Biochemist: The target is a four helix bundle protein: MHNFKELKVWLQGISLSRLIFEITKAFPSEHKFSLDSQMFRSAISIPSNIAEGCSRKSEKDFRRFLDIALGSSFELETQIIIAKEVDLVTQEQYSELIYKTAEIQKMLNGLIKCLNS

The starting nanobody, numbered sequentially along its chain, is: EVQLVESGGGLVQPGGSLRLSCAASGFPLKLYYMSWVRQAPGKGLEWIGRILYWGSTLYNPSLESLVTISRDNSKNTLYLQMNSLRAEDTATYYCAREIFSESPNPLDALNYWGQGTTVTVSS

Predicted structure:
Amino acid sequence: MHNFKELKVWLQGISLSRLIFEITKAFPSEHKFSLDSQMFRSAISIPSNIAEGCSRKSEKDFRRFLDIALGSSFELETQIIIAKEVDLVTQEQYSELIYKTAEIQKMLNGLIKCLNS
Amino acid sequence: EVQLVESGGGLVQPGGSLRLSCAASGFPLKLYYMSWVRQAPGKGLEWIGRILYWGSTLYNPSLESLVTISRDNSKNTLYLQMNSLRAEDTATYYCAREIFSESPNPLDALNYWGQGTTVTVSS
Repeated sequence: MHNFKELKVWLQGISLSRLIFEITKAFPSEHKFSLDSQMFRSAISIPSNIAEGCSRKSEKDFRRFLDIALGSSFELETQIIIAKEVDLVTQEQYSELIYKTAEIQKMLNGLIKCLNS
Repeated sequence: EVQLVESGGGLVQPGGSLRLSCAASGFPLKLYYMSWVRQAPGKGLEWIGRILYWGSTLYNPSLESLVTISRDNSKNTLYLQMNSLRAEDTATYYCAREIFSESPNPLDALNYWGQGTTVTVSS
């Protein structure tokens, strides 16, 4: 647990957060139900919890924060699905967001599994 | 400080086998995707494959039948097993640590490299 800025999963979390921001910034203001803010909060929570876990002394604590990040990724996935159901994202945007979210989930699960000893 | 030190290179006869090692220090291997790369004399870099957090591997399709990547987390060491070696496999072999890249070229994702170990396949 060293420089969190060199972790692949953290960097992918940053990239996903940027993409969520770009997509949700385009949401029509007259139809917003604060979904844009909720999606961005969920997205940035992923790399934020990874980084916080890197500050912890034990692998057990690090894993706990990876579990929180994984939970945030499920929350984000749900919000992406909702955004598609209410026509706030295109099929192409939906497919890209789901793919990138699933990639991060696989990486988080892999790290959590590595830290269960 | 991050260090990657390859070893196990040398002269091997055609048809032979060789296992290269990459000793990592300054970071735990299990938290990073790791790659093997080679460079034949006078040629460009060729990505061999990578190992993921959970131990699964992805290989360059042209090399998949010839190589196996593994690691030992307790020794913080990455391995490359090569079989049925040919003269074309003569190269300097590097291990490298992966960072994020949007590029489809896996070489673009590599940010820390070892000094390499040389393998010569000759009768």

Structural biologist: Every structure and outcome here is predicted, not measured.

Biochemist: With the starting nanobody as our template, what does Phe27Tyr + Tyr53Asp do?

Structural biologist: It is predicted to bind far worse. In the template, Phe27 in CDR1 has no steady target contact, while Tyr53 in CDR2 lies against the target's Met107, Gly110 and Leu111. The mutant cannot be placed reliably. A carboxylate probably suits that nonpolar patch poorly, though either substitution could contribute.

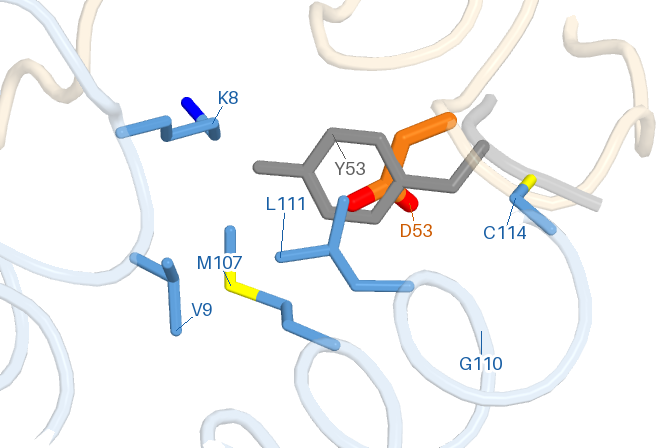
Tyr53Asp overlaid on the template's pose near target Met107, Gly110 and Leu111, with the old side chain gray, the new one orange and target residues blue. The close-ups each come from a single predicted structure, whose polar contacts are dashed; the discussion ignores those that don't recur across predictions.

Biochemist: What about Tyr53Phe alone?

Structural biologist: The predicted effect is strongly negative, leaving no dependable binding mode. Only the hydroxyl is removed, so it appears to matter, although the template's nonpolar contacts don't explain why.

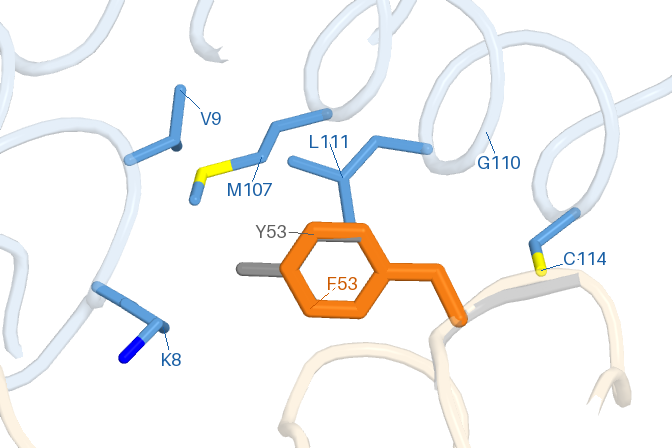
Tyr53Phe among target Val9, Met107, Gly110 and Leu111.

Biochemist: And Pro28Lys + Phe100Ile?

Structural biologist: This mutant is predicted to bind much worse, and its position is uncertain. Pro28 only grazes target His2, whereas Phe100 in CDR3 covers target Leu11, Gln12 and Ser15. Isoleucine may cover that helix less well, or losing proline may loosen CDR1.

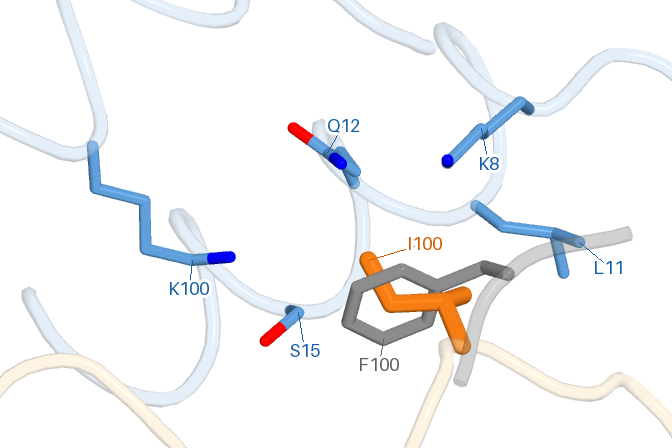
Phe100Ile beside target Leu11, Gln12 and Ser15.

Biochemist: How does Ile99Arg + Glu102Gln fare?

Structural biologist: Far worse, by prediction. The template's Ile99 touches target Leu11, and its Glu102 hydrogen-bonds to target Ser15. The mutant's contacts are unresolved, but placing a charge against leucine is one plausible cost.

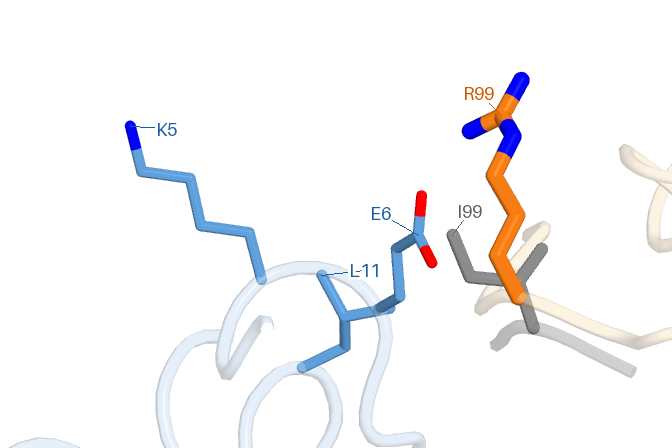
Ile99Arg near target Lys5, Glu6 and Leu11.

Biochemist: What happens with Phe100Asn + Tyr112Lys?

Structural biologist: It is predicted to bind worse. The binder gives up both the ring over target Leu11 and the tyrosine that hydrogen-bonds to target Glu6. No trustworthy arrangement emerges, and the two losses cannot be separated.

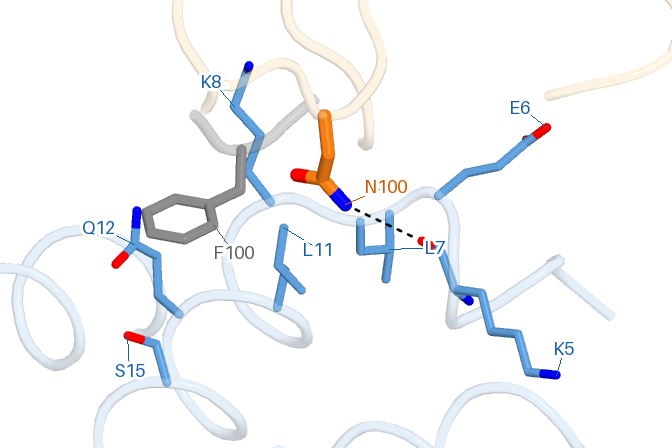
Phe100Asn facing target Leu11, Gln12 and Ser15.

Biochemist: And Glu98Leu + Glu102Asn?

Structural biologist: The predicted effect is large and negative. Leucine cannot keep Glu98's salt bridge to target Lys8, and asparagine may be too short to reach target Ser15. That is chemical inference, since the mutant has no reliable placement.

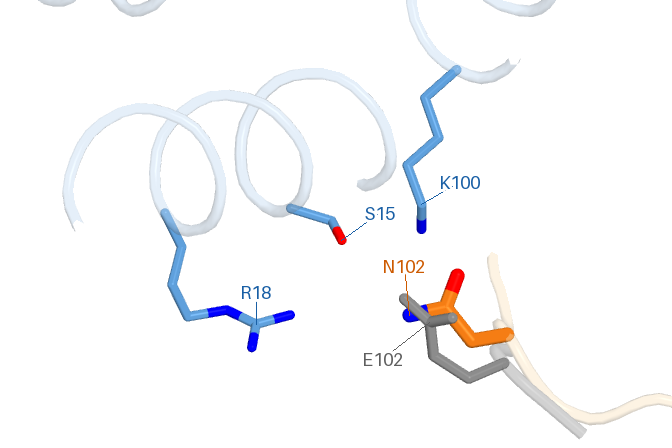
Glu102Asn overlaid on the template's pose near target Ser15, Arg18 and Lys100.

Biochemist: What does Tyr53Phe + Trp54Phe give?

Structural biologist: Much worse predicted binding, without a convincing complex. In the template, Trp54 rests against target Lys106 and Gly110. Since Tyr53Phe is already so costly alone, this says little about position 54.

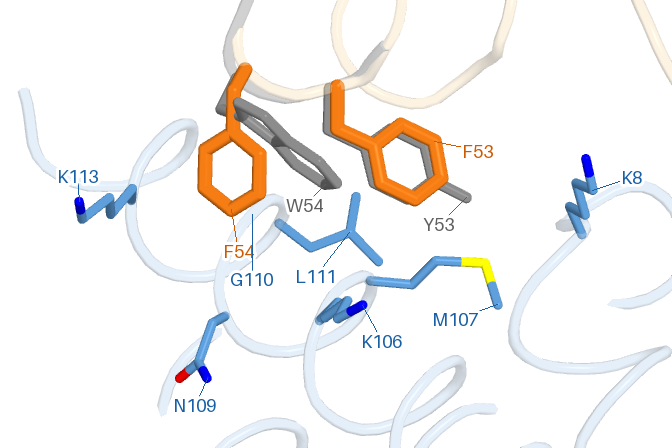
Tyr53Phe + Trp54Phe beside target Lys106, Met107, Gly110 and Leu111.

Biochemist: How about Lys30Ser?

Structural biologist: It is predicted to bind far worse. Lys30 in CDR1 forms a salt bridge with target Glu59 and lies along target Cys114. Serine has neither the charge nor the reach, which probably explains why no clear binding mode remains.

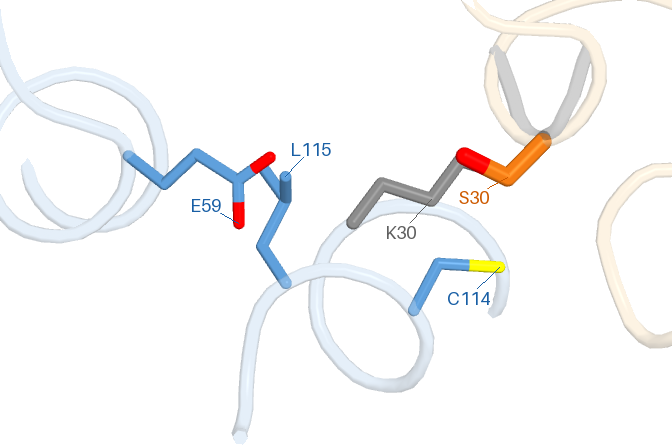
Lys30Ser overlaid on the template's pose near target Glu59, Cys114 and Leu115.

Biochemist: And Lys30Arg + Trp54Asp?

Structural biologist: The predicted effect is positive, so this mutant becomes the template. Arg30 keeps the contacts with target Glu59 and Cys114. Asp54 gives up tryptophan's packing and only brushes target Gly110, while the backbone of binder Ile99 gains a hydrogen bond to target Lys8. Tryptophan's bulk seems dispensable, and an acid may suit the nearby target lysines, but neither substitution can take sole credit.

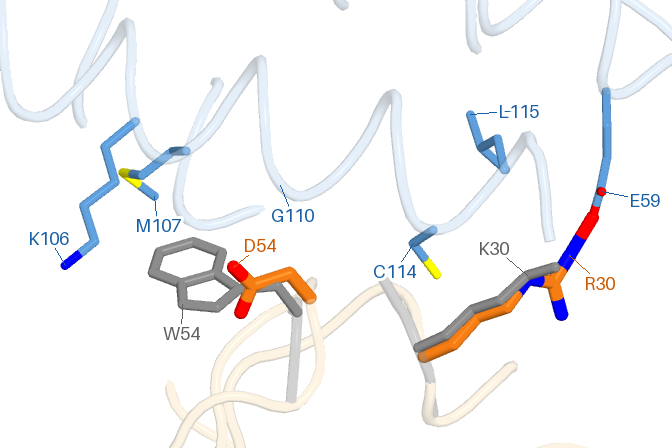
Lys30Arg + Trp54Asp with target Glu59, Lys106, Gly110 and Cys114.

Biochemist: What does Leu58Glu do?

Structural biologist: It is predicted to bind better. Leu58 in CDR2 has no consistent partner, whereas glutamate forms a salt bridge with target Lys106. That added charge pair is the likely reason, and Glu58 joins Arg30 and Asp54 in the template.

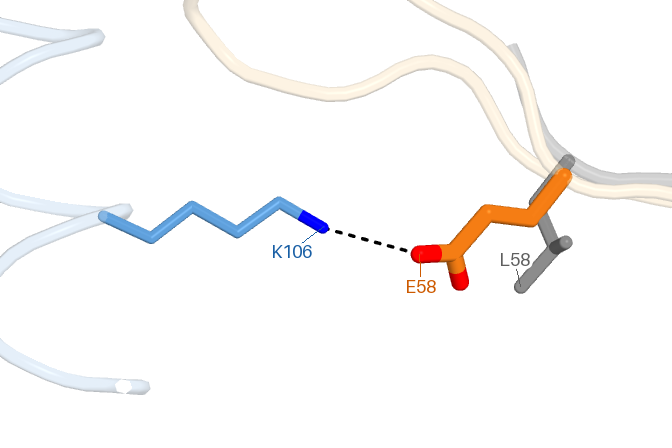
Leu58Glu beside target Lys106.

Biochemist: What about Arg30Met + Tyr33Ile?

Structural biologist: Predicted binding is far worse, and the mutant's placement is unclear. Methionine is long but cannot form arginine's salt bridge with target Glu59. Isoleucine replaces a ring that contacts target Lys8 and Met107. Either loss could be responsible.

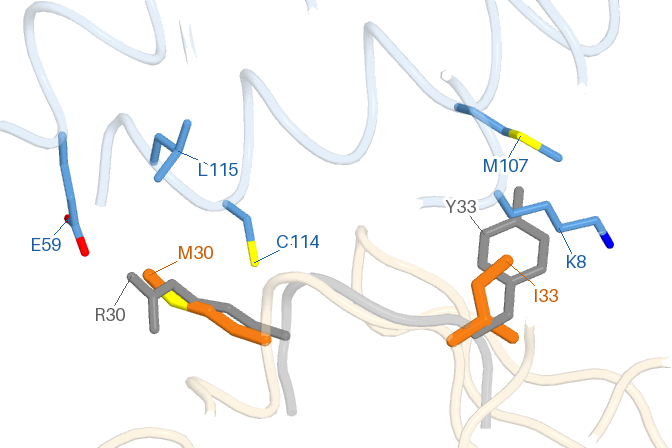
Arg30Met + Tyr33Ile with target Lys8, Glu59, Met107 and Cys114.

Biochemist: And Arg30Leu + Arg97Asp?

Structural biologist: The pair has a strongly negative predicted effect. Leu30 still touches target Cys114 but loses the bridge to Glu59. In CDR3, Arg97's salt bridge with target Glu6 gives way to two acids close together, which presumably repel. Binder Tyr53 gains contact with target Val9, but the bridges from binder Glu58 and Glu102 to target Lys106 and Lys100, respectively, disappear.

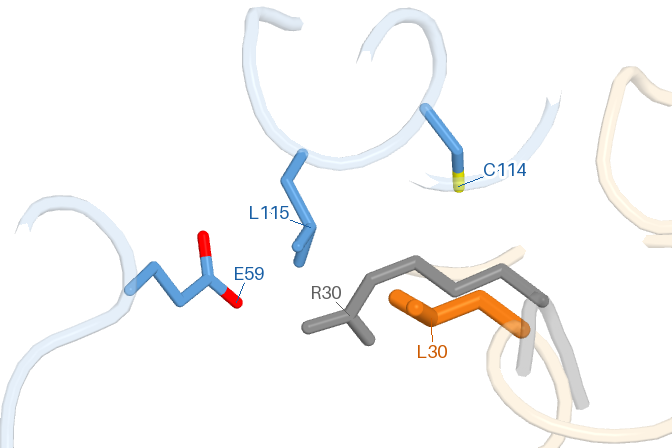
Arg30Leu near target Glu59, Cys114 and Leu115.

Biochemist: How does Leu52Tyr + Asp54Pro fare?

Structural biologist: It is predicted to bind much worse. Glancing contacts become closer ones, with Tyr52 against target Lys106 and Pro54 against target Gly110 and Lys113. However, the binder's Arg30 loses contact with target Cys114, its Leu31 leaves target Phe62, and its Glu58 no longer pairs with target Lys106. A bulkier, stiffer CDR2 may shift the binder at the expense of these contacts.

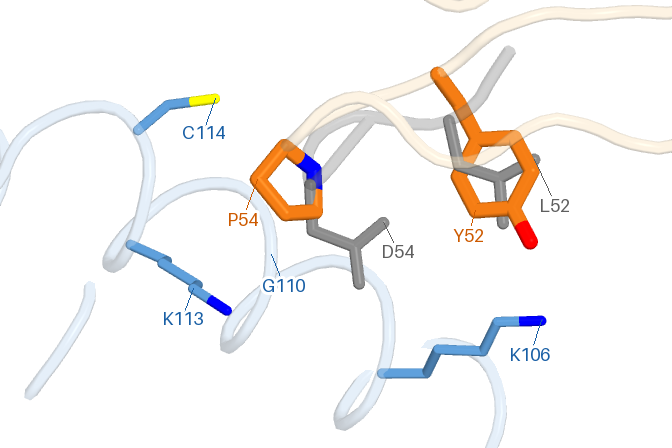
Leu52Tyr + Asp54Pro beside target Lys106, Gly110 and Lys113.

Biochemist: What about Arg30Lys + Leu52Gln?

Structural biologist: This mutant is predicted to bind better and becomes the template. Lys30 retains the contacts with target Glu59 and Cys114. Gln52 hydrogen-bonds to target Lys106, which leucine only skims, and binder Tyr53 gains contact with target Val9. An amide plausibly suits lysine's charged tip, although its contribution isn't isolated.

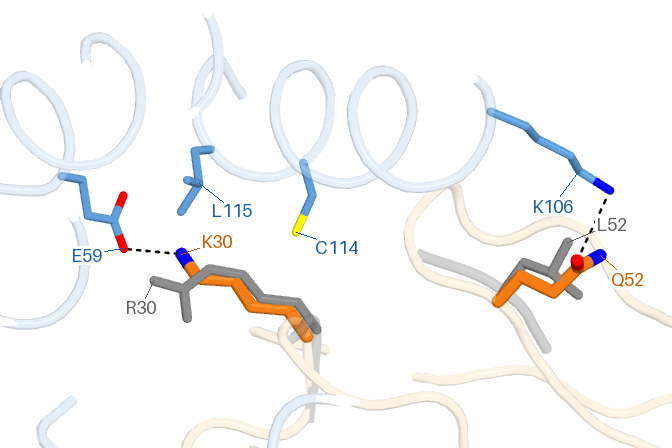
Arg30Lys + Leu52Gln with target Glu59, Lys106 and Cys114.

Biochemist: And Phe100Gln?

Structural biologist: The predicted effect is negative. Where the ring covers target Leu11, Gln12 and Ser15, glutamine makes only faint contact with Lys8 and Leu11. Binder Ile99 also loses its backbone hydrogen bond to target Lys8, and binder Glu102 its bridge to target Lys100. The ring may therefore help seat the surrounding loop.

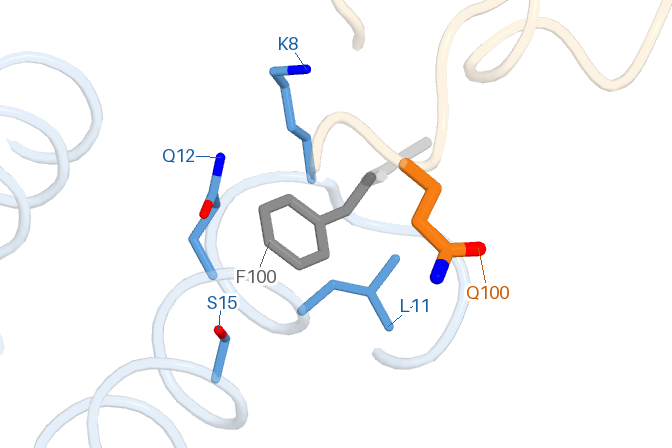
Phe100Gln near target Lys8, Leu11, Gln12 and Ser15.

Biochemist: What does Phe100Tyr do?

Structural biologist: Predicted binding is essentially unchanged, so the template keeps Phe100. Tyrosine covers the same residues and adds a hydrogen bond to target Ser15. The ring seems to be what counts, and the new bond may merely repay the cost of taking the hydroxyl out of water.

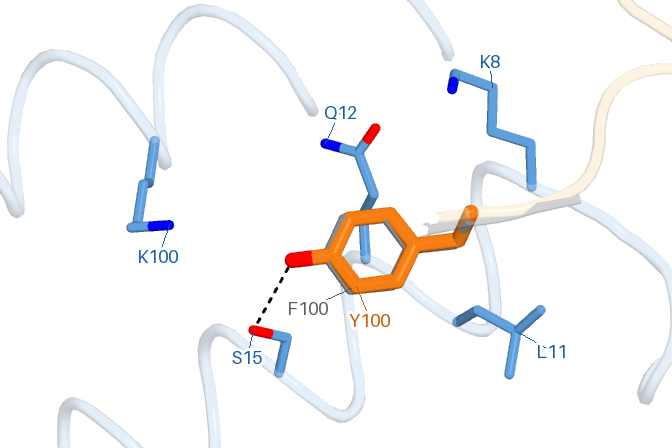
Phe100Tyr beside target Leu11, Gln12 and Ser15.

Biochemist: Which design ranks best overall?

Structural biologist: The one carrying Leu52Gln + Trp54Asp + Leu58Glu, with lysine back at position 30. It is predicted to bind far better than the start, with a confidently modelled interface. Its sequence is: EVQLVESGGGLVQPGGSLRLSCAASGFPLKLYYMSWVRQAPGKGLEWIGRIQYDGSTEYNPSLESLVTISRDNSKNTLYLQMNSLRAEDTATYYCAREIFSESPNPLDALNYWGQGTTVTVSS

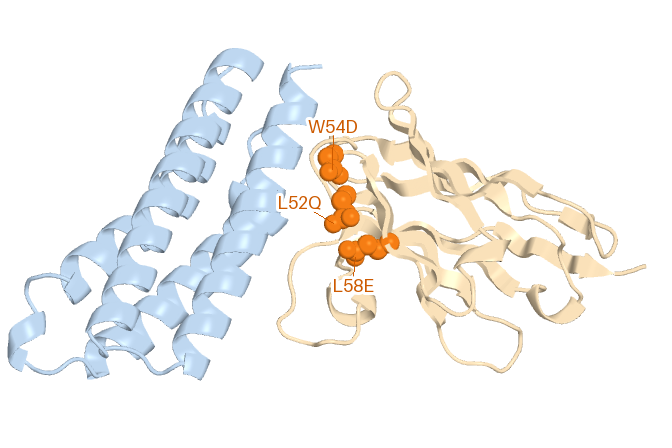
The final complex, with the target pale blue, the binder pale orange and side chains that differ from the start as orange spheres.

Biochemist: So what does this target want from a binder?

Structural biologist: The predictions favor matched charges alongside aromatic packing. On the binder, that means lysine or arginine at 30 for target Glu59, Arg97 for target Glu6, Glu98 for target Lys8, and Glu102 for target Ser15, Arg18 and Lys100.

They favor phenylalanine or tyrosine at 100, but tyrosine specifically at 53. In the final model, Tyr53 hydrogen-bonds to the backbone of target Val9, which may explain why phenylalanine cannot replace it. The binder's Leu31, Tyr32, Tyr33 and Ile99 supply further packing, and its Tyr112 bonds to target Glu6, though none is varied alone.

Around target Lys106, the favored combination is polar or acidic: Gln52, Asp54 and Glu58, although Glu58's salt bridge is not among the final model's contacts. The predictions argue against an uncharged residue at 30, a nonaromatic one at 100 and, on the evidence of paired substitutions only, an acid at 97 or tyrosine at 52 together with proline at 54.